Designing a nanobody against ribosomal protein uL5

The nanobody covers a largely acidic patch on large ribosomal subunit protein uL5 from Methanoculleus marisnigri. Glutamates and aspartates project from loops and helices around a short stretch of strand, with an arginine and some nonpolar side chains among them.

Target sequence: MTAMKDIYIDKVVVHMGVGESGERLVKAEDLVKQITGQKPVRTIAKRTQPAFGIRKGAPIGCKVTLRRENAEKFITTALDIIERRLAPSQFDRTGNVSFGIEEHTDFPGMSYDPTIGIYGMDVNVVLEYKGARIARRSVERRKLPADQKVNKEEAIAFMCENYRVEV

Starting nanobody: QVQLVESGGGLVQAGGSLRLSCAASGSTFGITKTGWYRQAPGKQRELVATISSLGNLLYADSVKGRFTISRDNAKNTVYLQMNSLKPEDTAVYYCRHRRRLRGRTTAYWGQGTQVTVSS

The predicted pose of the binder on its target:
Amino acid sequence: MTAMKDIYIDKVVVHMGVGESGERLVKAEDLVKQITGQKPVRTIAKRTQPAFGIRKGAPIGCKVTLRRENAEKFITTALDIIERRLAPSQFDRTGNVSFGIEEHTDFPGMSYDPTIGIYGMDVNVVLEYKGARIARRSVERRKLPADQKVNKEEAIAFMCENYRVEV
Amino acid sequence: QVQLVESGGGLVQAGGSLRLSCAASGSTFGITKTGWYRQAPGKQRELVATISSLGNLLYADSVKGRFTISRDNAKNTVYLQMNSLKPEDTAVYYCRHRRRLRGRTTAYWGQGTQVTVSS
């Protein structure tokens, strides 16, 4: 019987939004692959934004979804970069934990290239109870009941106990 | 809030050395990265050297081997040792602290100190 006590990291989503296509987006993809070890997919503009020269459907960023070992490796480093400190506001009521890393050069092994500058990224950690994923697969189209989702207090406790986070 | 005061700039001949200091007043809790940037007339501000709270060092290629960044946490001071100075190192040098507190990231800048390298 593991459902109530077994919280785990379902996935870690890493996103670089660069707001343009072209060379800067290509470099962002290279950086994400270098940092995470996994090739990202492009993210697209949802609306045309003429003031910024962005057309709906244009690739303006990239993201990667990390699971299992890759998620563990990445989150360990990312938490060190932010000194393992999170605020309560970075935890939502449904098991998501979010934070930014403003400068890609914070990662070990990165170099500074003044022609491309500095890239930031958004990190979203999704926590789930074991068993909730199976229920979601078998009952598509239904949201999980609130009592089957990791709540804010449990997410904080999990991150503090398992990842030495200070809140 | 954090107030940064740079010192150690001045006029020096090519080949000479200078040591810049950046003293922080106020709380240094949450400082995740500290470094030096410079801006020459008519150019954009550029990174010179940084040191992270994890100890990672980053140098611009143009200063590698000549400049050394170091930090004294007890004195809340970061240093930039500049050796083998060249006329192209002439710029205003700014100290920057990056602070992360309660999920917010803030950058603090000093007022800058002039370094002039004569031929």

All structures and binding outcomes here are computational predictions, and none has been measured.

At the start, binder K33, R96, R98 and R100 face an acidic cluster made of target E102, E103 and D106. Binder S53 and L54 lie against the target's D80–E83 stretch, while binder L47 and L58 meet target Y112. Replacements always refer to the binder. Each mutant is made from the template, the best design so far, and takes its place only by scoring above it.

1. R100K changes a CDR3 arginine that rests on target I82, hydrogen-bonds to the backbone of target G100 and forms a salt bridge with target E102. The mutant scores below the template. The model cannot place it reliably. Lysine keeps the charge, so arginine's reach or its flat, hydrogen-bonding guanidinium group probably matters.

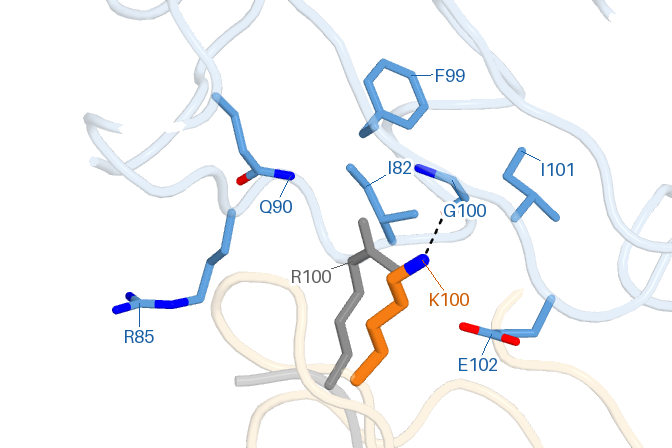
R100K near target I82, G100 and E102, with the old side chain gray, the new one orange and target residues blue. In every panel, a dashed line is a polar contact in that particular model; a bond that most other predictions lack is treated as absent in the text.

2. G103R replaces a CDR3 glycine that grazes target Q90. By the model, binding becomes less likely. The arginine lies against Q90, and CDR2 gains contacts with target P108 and G109, so the contacts do not explain the decline.

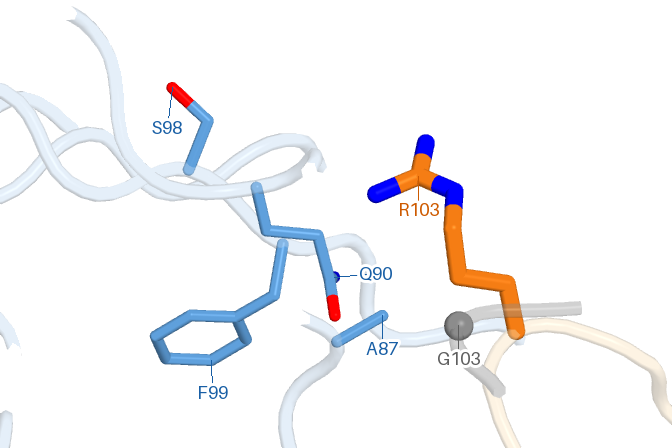
G103R with target A87, Q90 and F99.

3. R102G removes a CDR3 side chain that only brushes target A87. This mutant scores above the template and takes its place. Glycine touches A87 just as lightly, so any benefit may lie in how the loop bends.

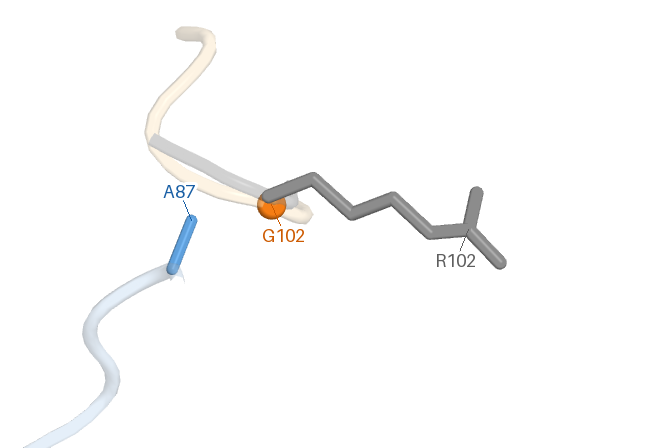
R102G beside target A87.

4. T105H alters a CDR3 threonine that lies against target E102 and hydrogen-bonds to it. The result falls far below the template. No dependable complex emerges, perhaps because the imidazole ring cannot reproduce the hydroxyl's bonding geometry.

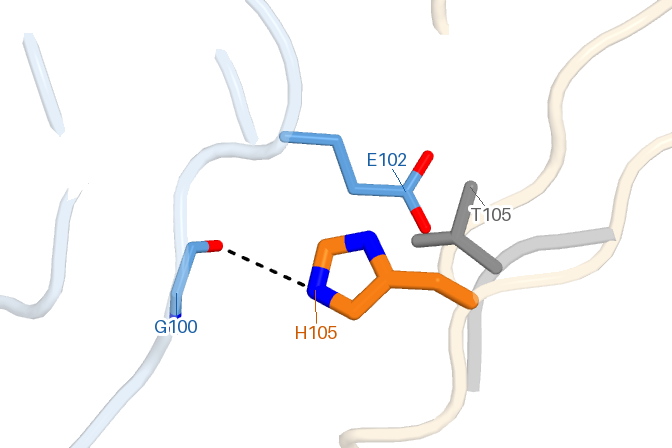
T105H with target G100 and E102.

5. L58S+R100K changes the CDR2 leucine seated on target T105, S111 and Y112, together with the arginine contacting target I82 and E102. The model finds this mutant far less likely to bind. Its placement is uncertain. R100K was already unfavorable in an earlier template, and losing leucine's nonpolar surface may add to the cost.

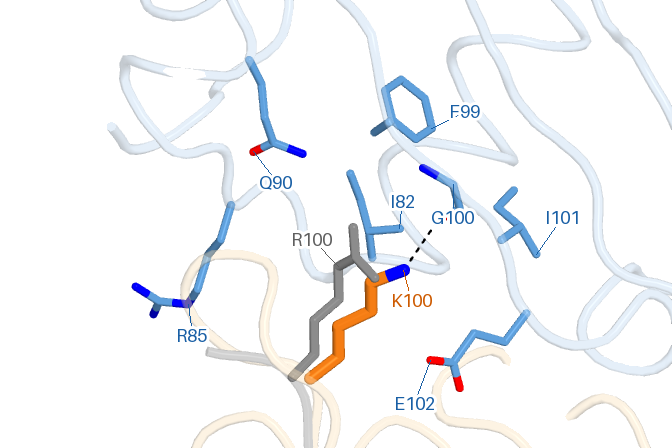
R100K, from L58S+R100K, with target I82, G100 and E102.

6. L54T+R96Y replaces a CDR2 leucine touching target D80 and a CDR3 arginine paired with target E103. The mutant scores far below the template. Threonine still touches D80, but tyrosine offers E103 only a hydrogen bond, and binder T105 loses its bond to target E102. Removing a positive charge beside the acidic cluster is a plausible cause, though neither replacement is tested alone.

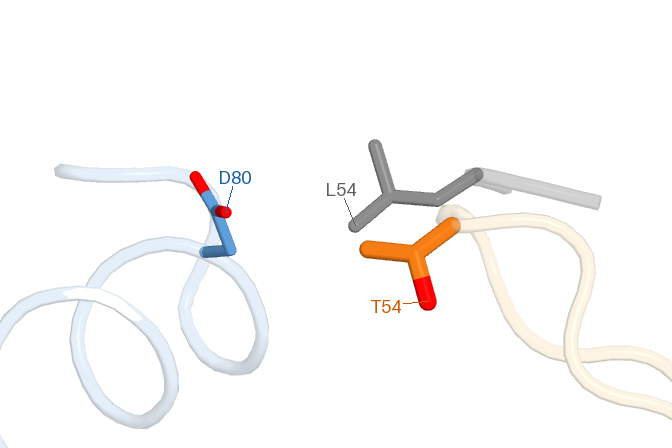
L54T beside target D80.

7. G30D+T105Y changes a CDR1 glycine just within reach of target R85 and the threonine bonded to target E102. The pair scores above the template, and both replacements are carried forward. Binder D30 forms a salt bridge with R85, while binder Y105 lies along E102 and hydrogen-bonds to the backbone of target G100. Binder R96 and R98 now also pair with E102, whereas binder R100 gives up that bridge and bonds to the backbone of target R85. Binder F29 and T32 lose their packing. Charge matching and tyrosine's longer reach could both contribute.

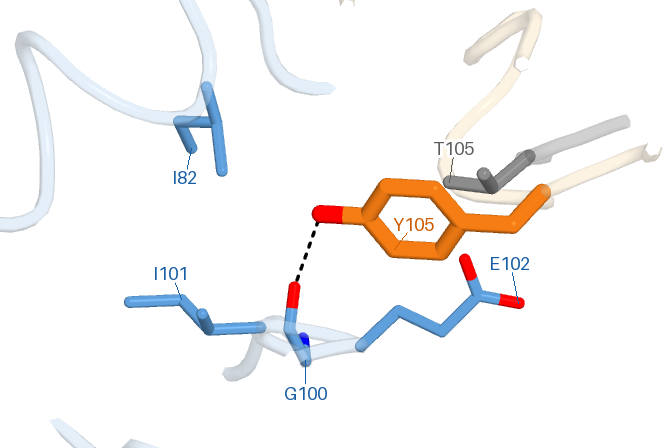
T105Y with target I82, G100 and E102.

8. R100I+Y105N replaces the CDR3 residues bonded to the backbone of target R85 and G100, respectively. Predicted binding becomes far less likely. The model settles on no clear arrangement. Isoleucine's side chain cannot hydrogen-bond and asparagine is much shorter than tyrosine, so both backbone links may be lost.

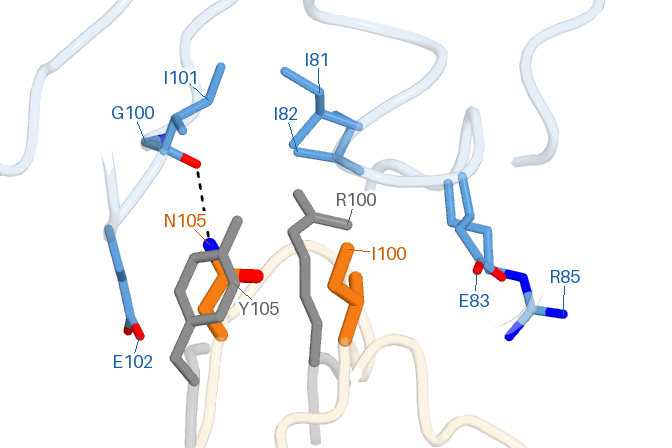
R100I+Y105N with target I82, R85, G100 and E102.

9. R98K+R100P changes the arginine bridging target E102, E103 and D106 and the one contacting target I82 and R85. This mutant lands far below the template. Lysine retains only the bridge to E102, while proline meets target I82 and E83 and has a backbone hydrogen bond with R85. The nanobody shifts, gaining CDR2 packing but losing contacts that include binder D30's salt bridge. Poorer coverage of the acids and a stiffened loop are both possible causes.

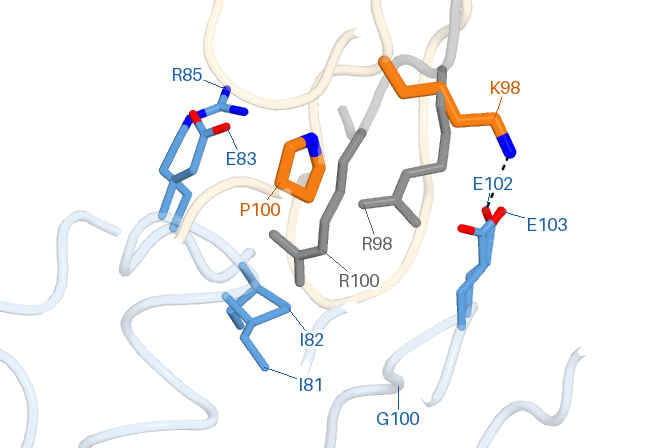
R98K+R100P with target I82, E83, R85, E102 and E103.

10. K33Q+Y105I replaces the CDR1 lysine that pairs with target E103 and D106 and bonds to target T105, plus the tyrosine bonded to target G100. By the model, the mutant is far less likely to bind. It has no trustworthy docking position. Glutamine lacks the charge and isoleucine the hydroxyl, and either loss could be responsible.

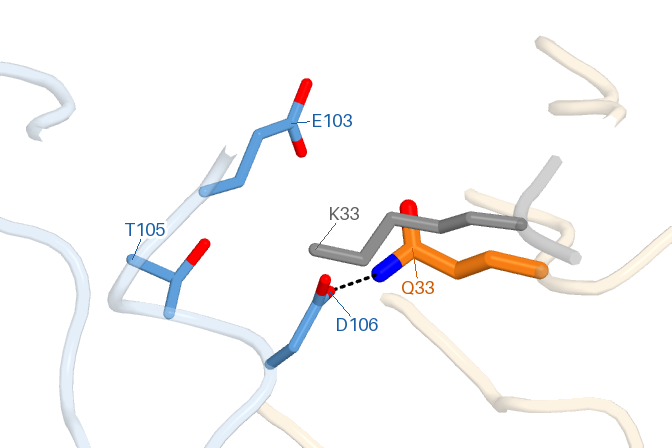
K33Q with target E103, T105 and D106.

11. L58G strips away the CDR2 side chain lying against the target around T105 and S111. The mutant scores far below the template. No reliable complex is predicted. As a lone replacement, it shows that this leucine matters to the model, probably as nonpolar packing, although glycine may also loosen the backbone.

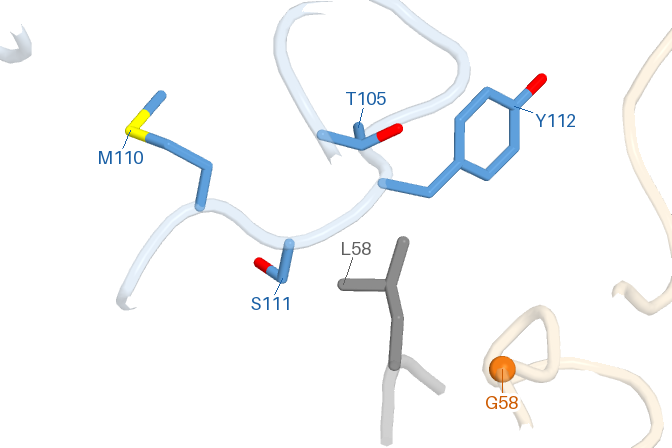
L58G with target T105, M110, S111 and Y112.

12. R98Y exchanges the CDR3 arginine paired with target E102, E103 and D106 for an aromatic residue. Binding is far less likely in the model. The nanobody's position becomes uncertain, presumably because a neutral ring cannot hold neighboring carboxylates as arginine does.

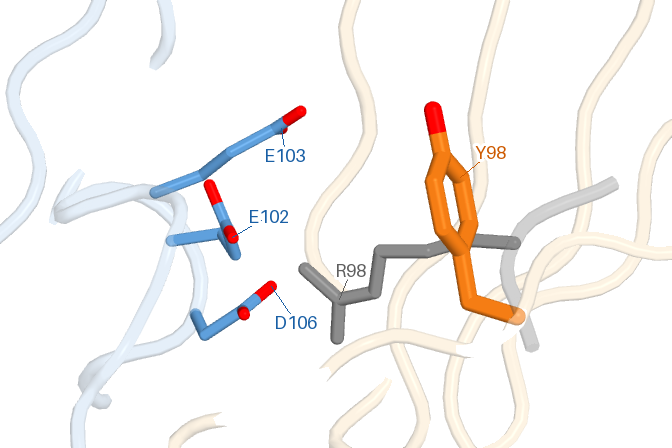
R98Y with target E102, E103 and D106.

13. Y105H puts a smaller ring where tyrosine lies on target E102 and reaches the backbone of target G100. It scores far below the template. Histidine keeps the packing but misses the backbone bond. Binder R96 and R98 also let go of E102, and binder R100 of target R85. A ring alone seems insufficient without a well-placed hydroxyl.

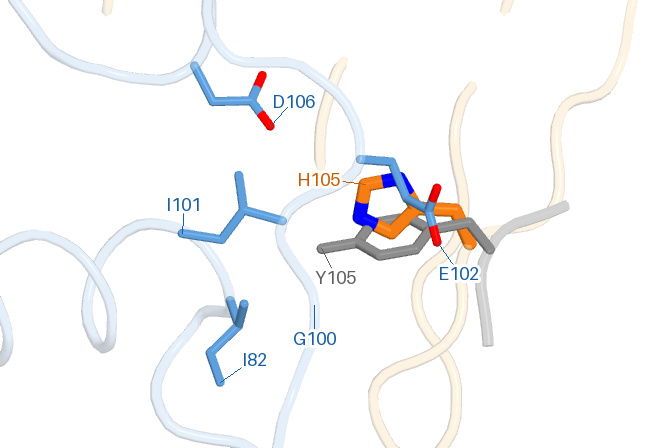
Y105H with target I82, G100 and E102.

14. S53Y+N56D changes a CDR2 serine bonded to target E83 and a nearby asparagine with no lasting target contact. The mutant comes out far below the template. Tyrosine lies against target D80 and E83 and bonds to their backbone, while aspartate skims target P108. Binder D30 now sits close to E83, so repulsion, along with added negative charge near an acidic surface, may outweigh the new bonds.

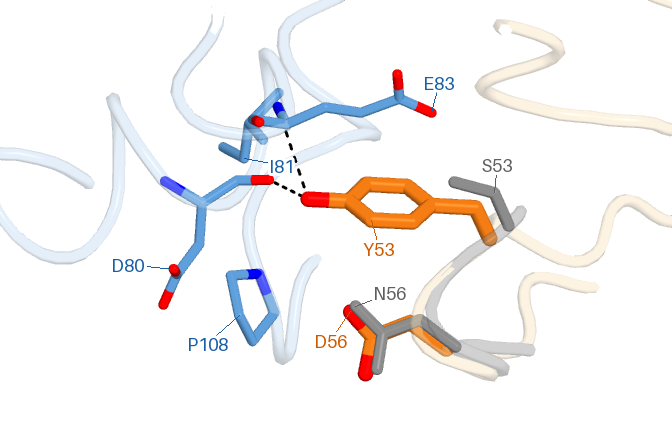
S53Y+N56D with target D80, E83 and P108.

15. I31K+G103F replaces CDR1 and CDR3 residues that lightly touch target E83 and Q90, respectively. The model rates it less likely to bind. Lysine finds no stable partner, and phenylalanine settles on target R85, L86 and A87. The nanobody moves, gaining CDR2 packing but breaking the links from binder D30, S53 and R96 to target R85, E83 and E102, respectively. With G103R, this suggests that glycine suits binder position 103 better than a bulky residue.

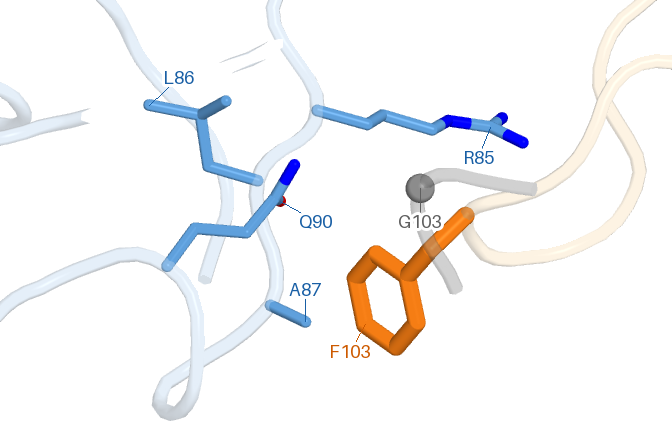
G103F with target R85, L86, A87 and Q90.

16. Y105T restores the original threonine in place of the tyrosine contacting target G100 and E102. The reversion scores below the template. Threonine bonds to E102 again, binder R96 and R98 lose their bridges to it, and binder R100 switches from the backbone of target R85 to that of G100. This isolates a benefit of tyrosine, which may help organize the surrounding arginines.

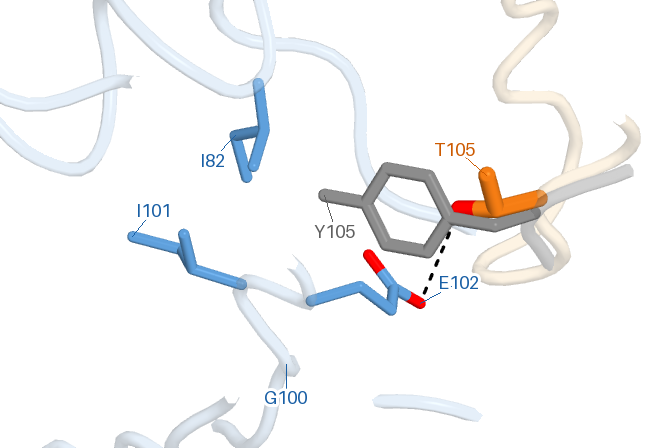
Y105T with target I82, G100 and E102.

17. D30L+Y105L puts leucines in place of the aspartate paired with target R85 and the tyrosine bonded to target G100. The mutant is far less likely to bind, by the model. No convincing placement is found, plausibly because leucine can make neither polar interaction.

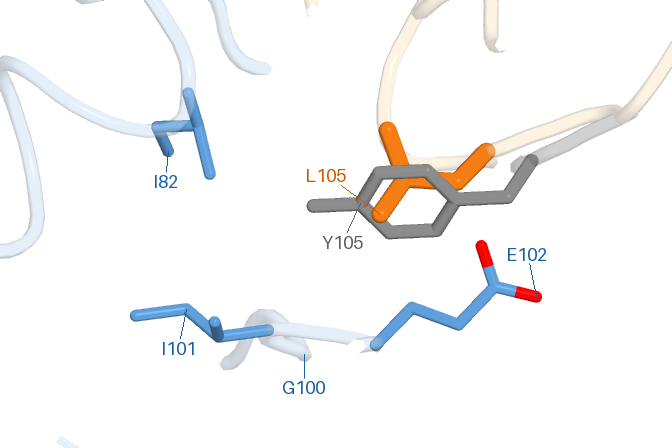
Y105L with target I82, G100 and E102.

18. F29E+A107Y changes a CDR1 and a CDR3 residue, neither in steady contact with the target. The mutant scores above the template, and both replacements are kept. Binder Y107 hydrogen-bonds to target E102, which loses its bridges to binder R96 and R98, while binder E29 has no regular partner. The new bond may explain the gain, but the two replacements are not tested separately.

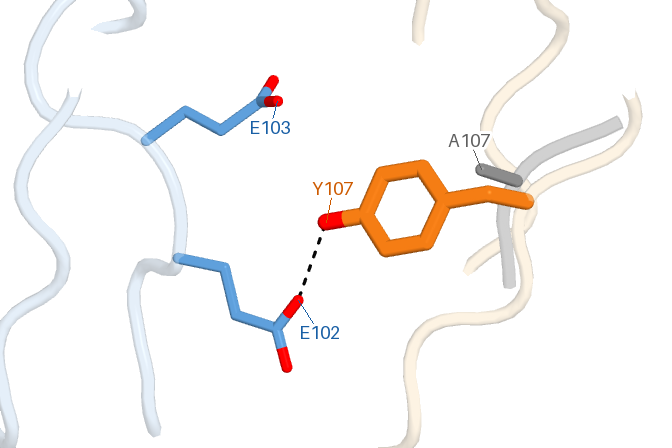
A107Y with target E102 and E103.

The best design overall is F29E+G30D+R102G+T105Y+A107Y. It scores far above the starting nanobody, and its interface is predicted with confidence.

Final nanobody: QVQLVESGGGLVQAGGSLRLSCAASGSTEDITKTGWYRQAPGKQRELVATISSLGNLLYADSVKGRFTISRDNAKNTVYLQMNSLKPEDTAVYYCRHRRRLGGRYTYYWGQGTQVTVSS

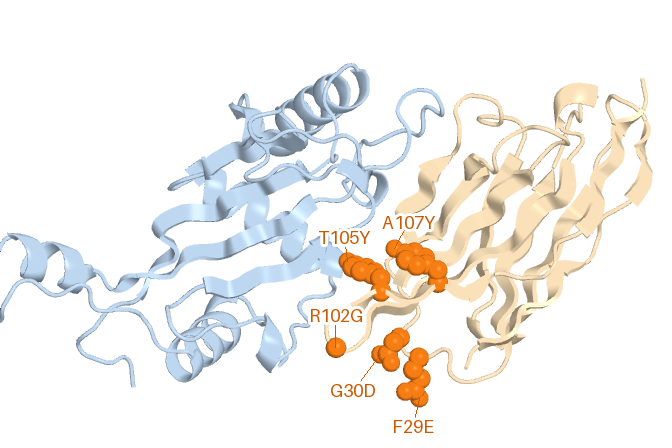
The final complex, with the target pale blue, the binder pale orange and the side chains that differ from the start as orange spheres.

The predictions favor a binder that meets target E103 and D106 with positive charge. Binder R98 has the most direct support, while K33 and R96 are changed only in pairs. Beside this charged center, they favor arginine over lysine at binder position 100, tyrosine at 105 to reach the target backbone, and leucine at 58 for nonpolar packing. Glycine is preferred at binder positions 102 and 103. An aspartate at binder position 30 facing target R85 and a tyrosine at 107 facing target E102 both belong to favorable pairs, though their individual worth is unknown.

The predictions disfavor neutralizing the charged center, trimming binder L58, putting histidine at binder position 105 or adding bulk at 103. On this surface, extra contacts alone do not improve predicted binding, and the favored designs add polar links while keeping the salt bridges to target E103 and D106.